The target is an N-acetyltransferase domain-containing protein, possibly a single domain of it.

Target sequence: MSIEYKINHPITADQFISLLADSTLGERRPIQDRDCMMGMISNSNLTVSAWDSEKLVGISRCMTDFHYACYLSDLAVSEKYQKLGIGKRLQILTQDQLGPRCKLILIAAPAANSYYEQIGFSNNPRCWVLERDASIHS

Starting nanobody (VHH), numbered sequentially along the chain: EVQLQASGGGLVQPGGSLRLSCAASGITVSNYIMSWYRQAPGKQREVVATIPIAGIAHYQDSVEGRFTISRDMAKNTVYLQMNSLKPEDTAVYFCNARESRADPREYWGQGTQVTVSS

Co-folded model of the target and the binder:
Amino acid sequence: MSIEYKINHPITADQFISLLADSTLGERRPIQDRDCMMGMISNSNLTVSAWDSEKLVGISRCMTDFHYACYLSDLAVSEKYQKLGIGKRLQILTQDQLGPRCKLILIAAPAANSYYEQIGFSNNPRCWVLERDASIHS
Amino acid sequence: EVQLQASGGGLVQPGGSLRLSCAASGITVSNYIMSWYRQAPGKQREVVATIPIAGIAHYQDSVEGRFTISRDMAKNTVYLQMNSLKPEDTAVYFCNARESRADPREYWGQGTQVTVSS
């Protein structure tokens, strides 16, 4: 099995949806909403993708300025390809694209907290989320 | 079979400029993380500029604002434009390419000497 990694390689919405559906992340993304999925892939400015021949088997999808902040929105590895170090390699390659002051920021699924700590992330309790249907109060 | 041919070094006065070139064969420079390293006498080799595959360059603090790394896809060549040169920039400069595979390999060019003499 030979895994090839690509930086900003074109990915179709169908490939992205299929990968998420084949991974645990699919349950936490609106993969039934094709317009949303197309928007997510088309408006990301940094992706690292893992390929088994022509099959997309992993992705790191980010929005970043490259200099100070990189938000890693989706880290997904196809279930059949897990425990082969692909997720870690995707993150290393993501960080390789970023400048020396650029933080890699994510919101972990609850089950993944210990994983990120083990690979070197620091817990940051100052994350605040405003859901889209909530209002900013006066 | 991968070859990185570094050139453009020389003797220059403080405040001067040089452009280093790294002509690549056996790889396509836009598919690799390309870097310039330097090694001064008695010191360890250190990275001074990197242009990742995504294309957003970054620099060692001591050269930022003075050095610019760039790629010419038509010539398959990486450049280091060095302006406002200082005596502490004196070193042998090396071009480096790093793969994006799961088990990445590095390739090195031979060095080119840069001497900034006061």
């Amino acid at each position: 099995m030979s895994i090839e990694y690509k930086i900003n390689h074109p990915i179709t919405a169908d490939q992205f949806i299929s990968l998420l559906a084949d991974s645990t992340l699919g349950e936490r993304r609106p993969i039934q909403d094709r317009d949303c999925m197309m928007g997510m892939i088309s408006n990301s400015n940094l992706t690292v993708s893992a390929w088994d021949s022509e099959k997309l088997v992993g992705i790191s999808r980010c929005m970043t300025d490259f200099h100070y902040a990189c938000y890693l929105s989706d880290l997904a590895v196809s279930e059949k390809y897990q425990k082969l170090g692909i997720g870690k390699r995707l993150q290393i390659l993501t960080q390789d694209q970023l400048g020396p002051r650029c933080k890699l920021i994510l919101i972990a699924a609850p089950a993944a907290n210990s994983y990120y700590e083990q690979i070197g992330f620091s817990n940051n309790p100052r994350c605040w989320v405003l859901e889209r249907d909530a209002s900013i109060h006066s | 079979e991968v070859q990185l041919q570094a050139s453009g070094g020389g003797l220059v006065q403080p405040g001067g400029s040089l452009r280093l070139s790294c002509a690549a064969s056996g790889i396509t420079v836009s598919n690799y993380i390309m870097s310039w390293y330097r090694q001064a006498p008695g010191k360890q080799r250190e990275v001074v500029a990197t242009i990742p595959i995504a294309g957003i360059a970054h620099y060692q603090d001591s050269v930022e604002g003075r050095f610019t790394i760039s790629r010419d896809m038509a010539k398959n060549t990486v450049y280091l434009q060095m302006n406002s040169l200082k005596p502490e920039d004196t070193a042998v400069y090396f071009c480096n390419a790093r793969e994006s595979r799961a088990d990445p390999r590095e390739y090195w060019g031979q060095g080119t000497q840069v001497t900034v003499s006061s």

All structures and outcomes described here come from computation, not from experiment.

## Step 1: I33R, R101S, A102D, P104M

Together, I33R in CDR1 and R101S, A102D and P104M in CDR3 are predicted to weaken binding greatly. In the parent sequence, the best design so far, Ile33 rests against target Asp96, Ala102 against target Tyr5 and Pro104 against target Arg89, while Arg101 only grazes Tyr5 and Arg89. The variant cannot be placed reliably on the target, and no single replacement can be blamed. All four are discarded.

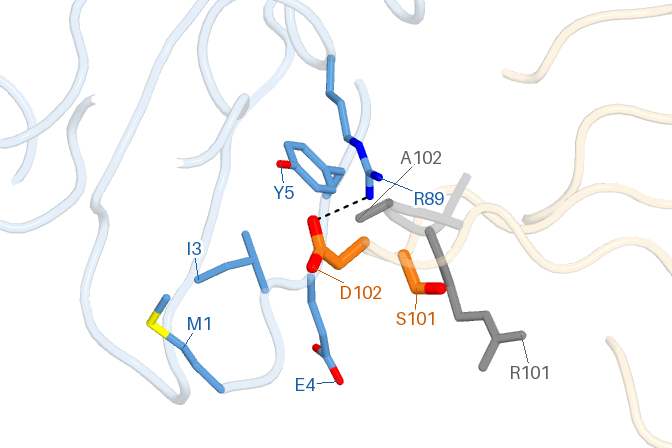
A102D and R101S near target Glu4, Tyr5 and Arg89, with old side chains in gray, new ones in orange and target residues in blue. Here and below, any dashes link polar atoms that lie close in one sampled model; the discussion ignores those that don't recur across predictions.

## Step 2: R98E

R98E, in CDR3, is predicted to diminish binding sharply. The binder's Arg98 forms a salt bridge with Asp96 on a target helix. Glutamate reverses the charge, probably turning attraction into repulsion, and no dependable binding mode emerges. Arg98 stays.

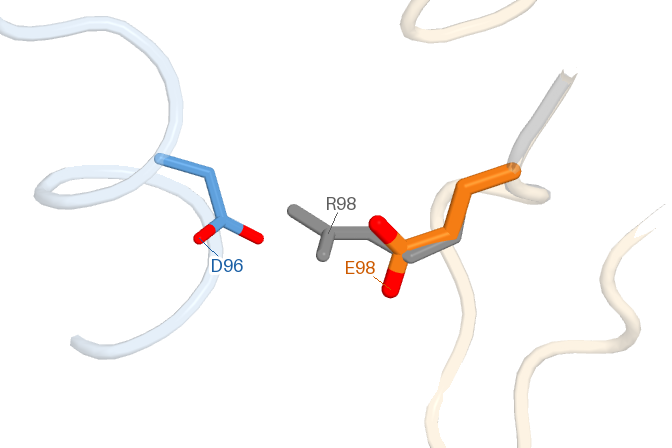
R98E beside target Asp96, overlaid on the parent's pose.

## Step 3: E99S

The CDR3 replacement E99S is predicted to weaken binding. The binder's Glu99 only brushes target Arg89, yet with serine the complex becomes uncertain. The acid may offer longer-range attraction or support the loop, but the contacts do not explain the result. Glu99 is retained.

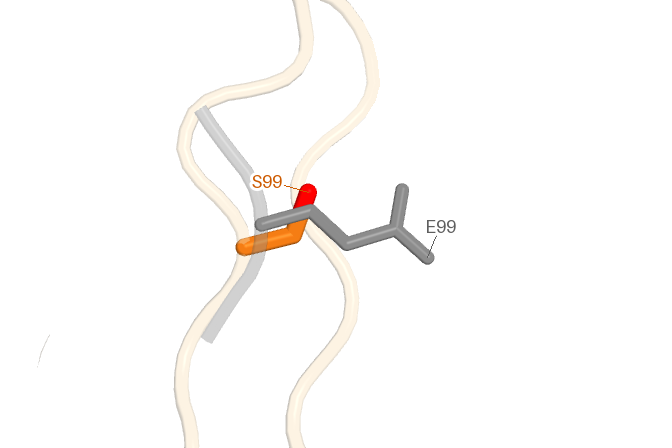
E99S, with no target residue close enough to be drawn.

## Step 4: I53S, R98Y, R101S, P104H

Combining I53S in CDR2 with R98Y, R101S and P104H in CDR3 is predicted to diminish binding severely. The binder's Ile53 lies against Ile7 on a target strand, and its backbone hydrogen-bonds to target Gln97. Serine offers much less nonpolar surface, tyrosine cannot form the salt bridge to target Asp96, and the other replacements alter residues near target Arg89. Any of these could explain why the variant finds no reliable placement. None is kept.

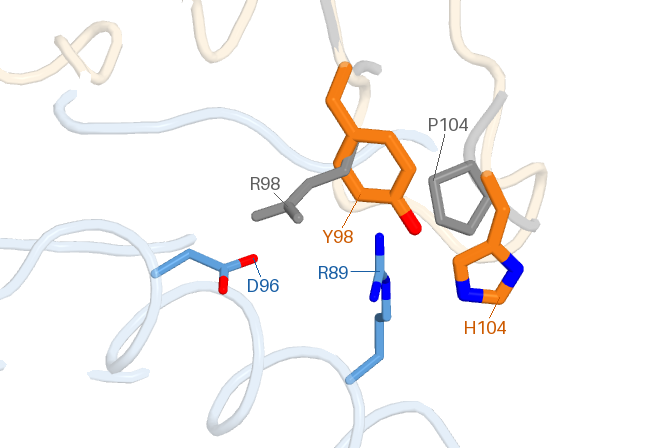
P104H and R98Y near target Arg89 and Asp96, overlaid on the parent's pose.

## Step 5: I33V, I53L, A54S, I56T

I33V in CDR1, with I53L, A54S and I56T in CDR2, is predicted to weaken binding greatly. In the parent, Ile33 and Ile53 meet target Asp96 and Ile7, Ala54 touches target Gln97 and hydrogen-bonds to it through the backbone, and Ile56 leans on target Phe66. Each replacement is modest, but together they may spoil the fit and make a nonpolar surface too polar. The docking becomes uncertain, and the set is dropped.

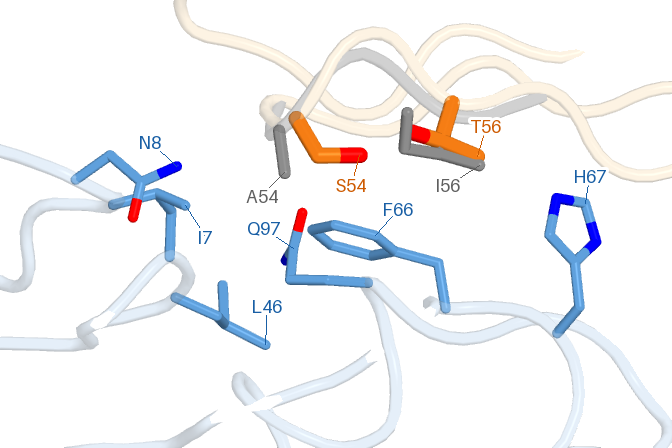
A54S and I56T near target Ile7, Phe66 and Gln97, overlaid on the parent's pose.

## Step 6: R98P

With R98P, the model predicts much weaker binding. Proline removes the binder's charge partner for target Asp96 and constrains the CDR3 backbone, and no trustworthy complex results. Glutamate, tyrosine and proline at position 98 all give up the salt bridge, suggesting that the starting pose relies on it. The parent sequence stands.

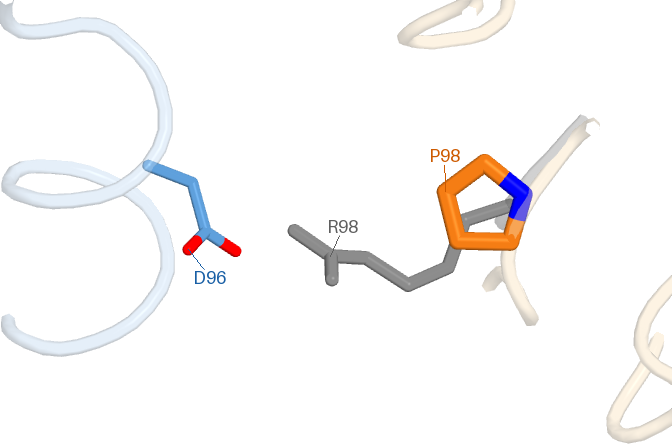
R98P beside target Asp96, overlaid on the parent's pose.

## Step 7: I53R

I53R, in CDR2, is predicted to strengthen binding. Arginine keeps isoleucine's contact with target Ile7 and the backbone hydrogen bond to target Gln97, and adds a hydrogen bond to the backbone of target Tyr5. Its long hydrocarbon stem can cover a nonpolar neighbor while its tip reaches a polar one.

The pose also shifts. Binder Asp61 gains a salt bridge with target Arg101, binder Ser100 trades its hydrogen bond to the target's Tyr5 backbone for one to Asp96, and the binder's own Arg101 bonds to the backbone of target Gln95. Meanwhile, binder Arg98 loses its salt bridge and Pro104 leaves target Arg89. The gain may therefore come from the whole rearrangement. This variant becomes the parent sequence.

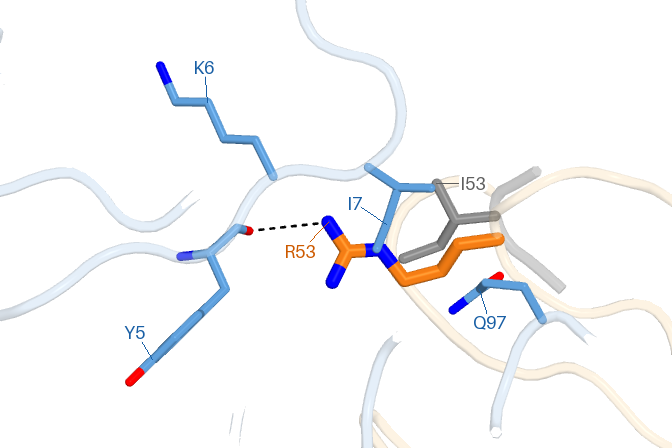
I53R with target Tyr5, Lys6, Ile7 and Gln97.

## Step 8: H58M

The CDR2 replacement H58M is predicted to diminish binding sharply. The binder's His58 lies against Gly99 and Pro100 in a target loop. Flexible methionine may cover this surface less well than a flat ring does, and the model cannot settle on a complex. The replacement is dropped.

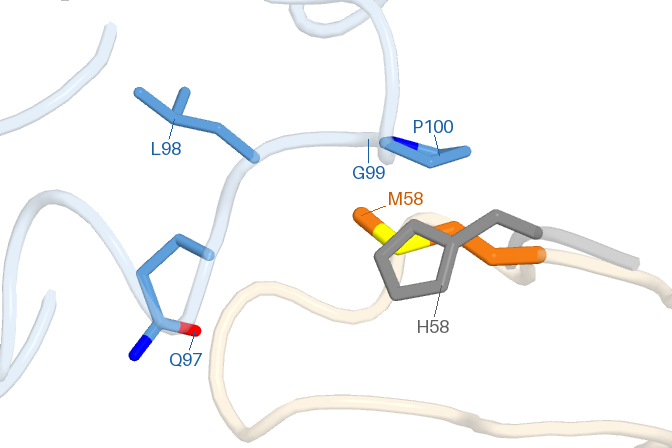
H58M near target Gln97, Leu98, Gly99 and Pro100.

## Step 9: H58F

H58F is predicted to boost binding. Phenylalanine preserves histidine's contacts with target Gly99 and Pro100 and extends them to Phe66, His67 and Leu98. A larger, less polar ring seems well suited to this patch, since aromatic faces sit favorably against proline, glycine and other rings. Phe58 joins the parent sequence.

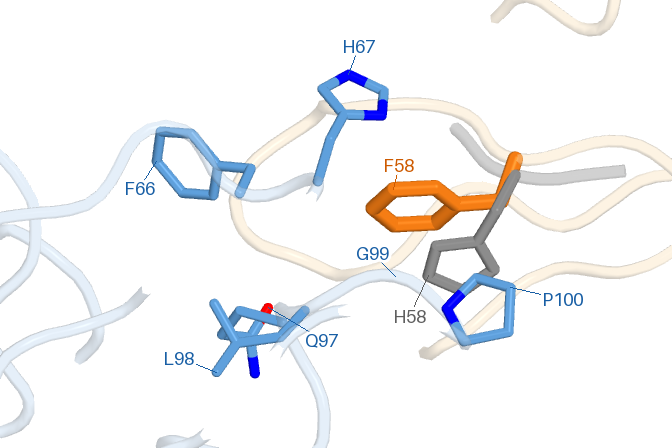
H58F with target Phe66, His67, Leu98, Gly99 and Pro100.

## Step 10: F58L

Making F58L is predicted to weaken binding greatly. The binder's Phe58 spans the target loops carrying Phe66 and Pro100, whereas the leucine variant has no reliable placement. Leucine and methionine are both hydrophobic, so their outcomes suggest that this position needs the shape of an aromatic ring. Phe58 stays.

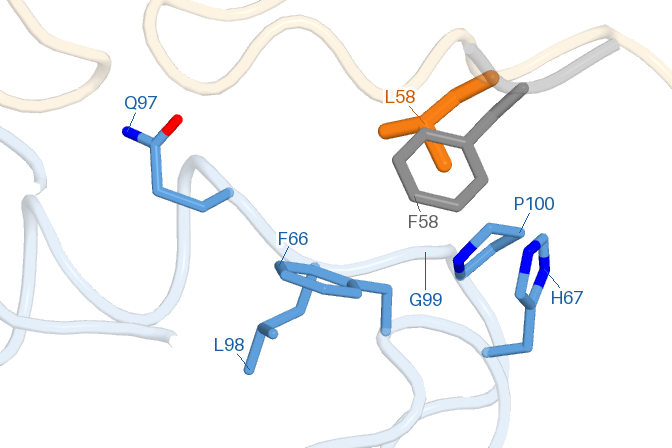
F58L among target Phe66, His67, Leu98, Gly99 and Pro100.

## Step 11: I56V, R101F, R105L, E106Q

I56V in CDR2, together with R101F, R105L and E106Q in CDR3, is predicted to strengthen binding. Val56 maintains the contact with target Phe66. Phe101 gives up arginine's hydrogen bond to target Gln95, but still rests on target Asp96 and hydrogen-bonds to it through the backbone. Binder positions 105 and 106 have no persistent target contact before or after. The contacts do not explain the gain, and no one replacement can take the credit. All four are carried forward.

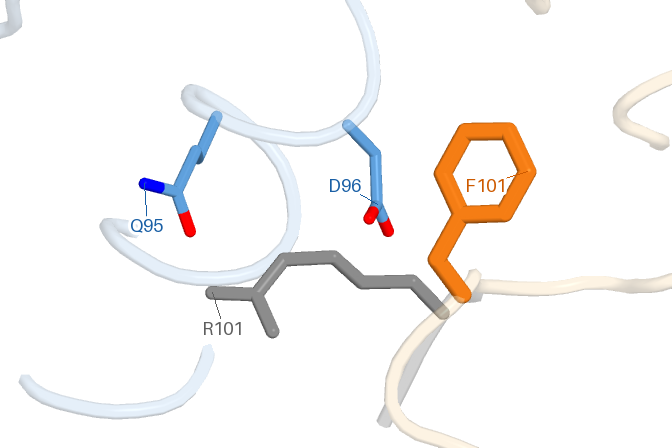
R101F beside target Gln95 and Asp96.

## Step 12: P52V, R53I, F101R, A102N

P52V and R53I in CDR2, with F101R and A102N in CDR3, are predicted to diminish binding. Val52 touches target Gln97 as proline does, but Ile53 lacks the hydrogen bond to target Tyr5. Binder Arg101 adds hydrogen bonds to the backbone of target Asp96 and Leu98, while Asn102 only grazes target Ile92, against which alanine sits closely. Elsewhere, binder Phe58 loses target Pro100, and binder Asp103 loses the salt bridge it makes with target Arg89 in the parent. These losses plausibly outweigh the new bonds, and the set is discarded.

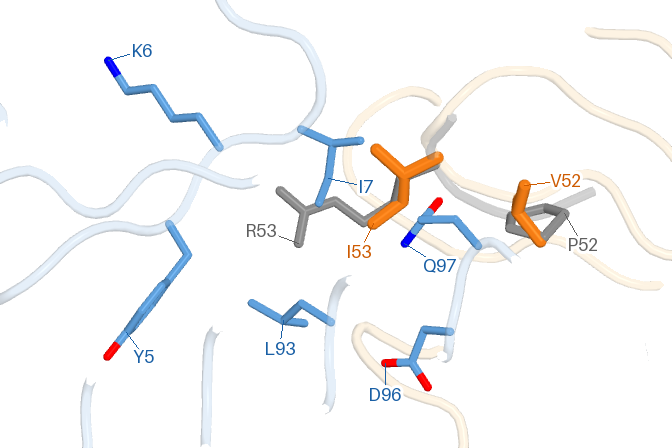
R53I and P52V near target Tyr5, Ile7, Leu93, Asp96 and Gln97.

## Step 13: P52H

For P52H, in CDR2, the prediction is far weaker binding. Histidine retains proline's contact with target Gln97 and adds hydrogen bonds to the backbone of Asp96 and Gln97. However, binder Phe58 loses its contact with target Phe66. The bulkier residue, lacking proline's rigidity, may reposition CDR2 at a cost that the extra bonds cannot repay. Pro52 is retained.

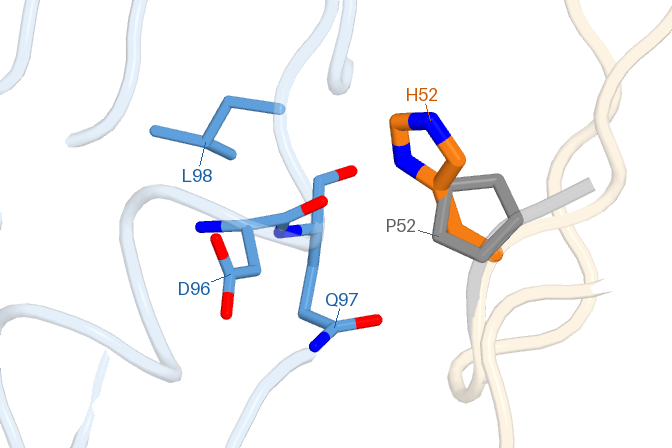
P52H beside target Asp96, Gln97 and Leu98.

## Step 14: S100D

S100D, in CDR3, is predicted to diminish binding severely. The binder's Ser100 hydrogen-bonds to target Asp96. Aspartate replaces a hydroxyl donor with a negative charge, which probably repels the target's acid, and no dependable complex is found. Ser100 stays.

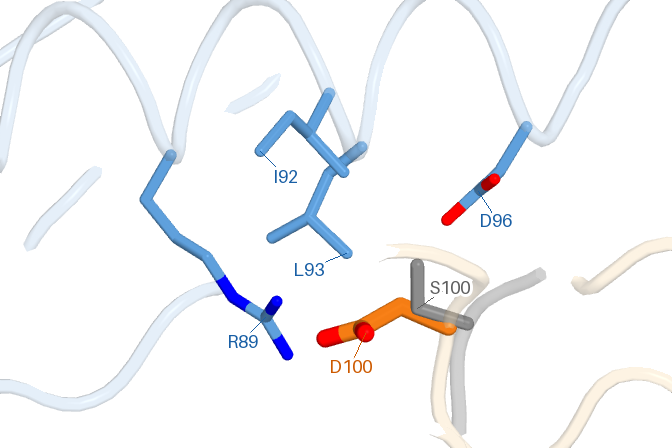
S100D near target Arg89, Ile92, Leu93 and Asp96, overlaid on the parent's pose.

## Step 15: R53M

R53M, in CDR2, is predicted to leave binding essentially unchanged. Methionine loses the hydrogen bond to target Tyr5, but keeps the Ile7 contact and the backbone bond to Gln97. It also lies against Gln97, and binder Ala54 gains contact with target Phe66. Arginine's charge thus appears dispensable, and a long, unbranched side chain may matter more. With no clear gain, Arg53 remains.

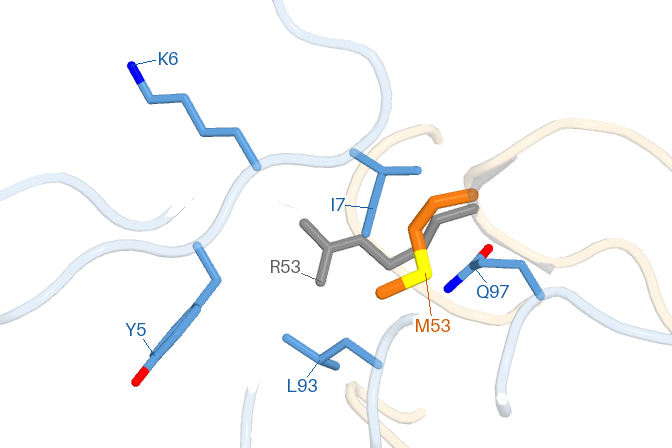
R53M with target Tyr5, Ile7, Leu93 and Gln97.

## What the predictions favor

The best design comes from step 11 and carries I53R, I56V, H58F, R101F, R105L and E106Q. It is predicted to bind far more strongly than the starting nanobody, with a confidently modelled interface.

Final sequence: EVQLQASGGGLVQPGGSLRLSCAASGITVSNYIMSWYRQAPGKQREVVATIPRAGVAFYQDSVEGRFTISRDMAKNTVYLQMNSLKPEDTAVYFCNARESFADPLQYWGQGTQVTVSS

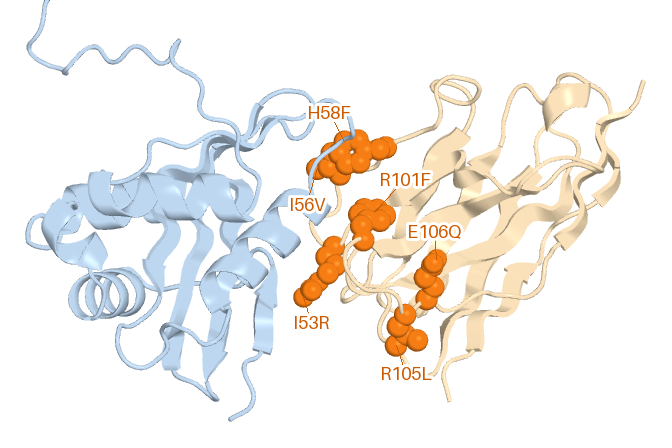
The final complex, with the target in pale blue, the binder in pale orange and side chains that differ from the start as orange spheres.

In CDR2, the predictions favor an aromatic ring at position 58, preferably phenylalanine, covering target Phe66, His67, Leu98, Gly99 and Pro100. Position 53 suits a long side chain, arginine or methionine, against target Ile7. Pro52 and Ala54 fit around target Gln97, which hydrogen-bonds to the binder's backbone at 53 and 54. Nonpolar valine or isoleucine at 56 meets target Phe66.

Target Asp96 gathers the binder's Ile33, Phe101 and the hydroxyl of Ser100. Further along CDR3, small Ala102 rests on target Ile92 and acidic Asp103 pairs with target Arg89, although neither is tested alone.

The predictions argue against acids facing target Asp96, leucine or methionine at 58, and histidine at 52. In the starting pose they also disfavor losing Arg98 or Glu99. Extra hydrogen bonds are not expected to help when they come at the cost of Phe58's broad contact with the target.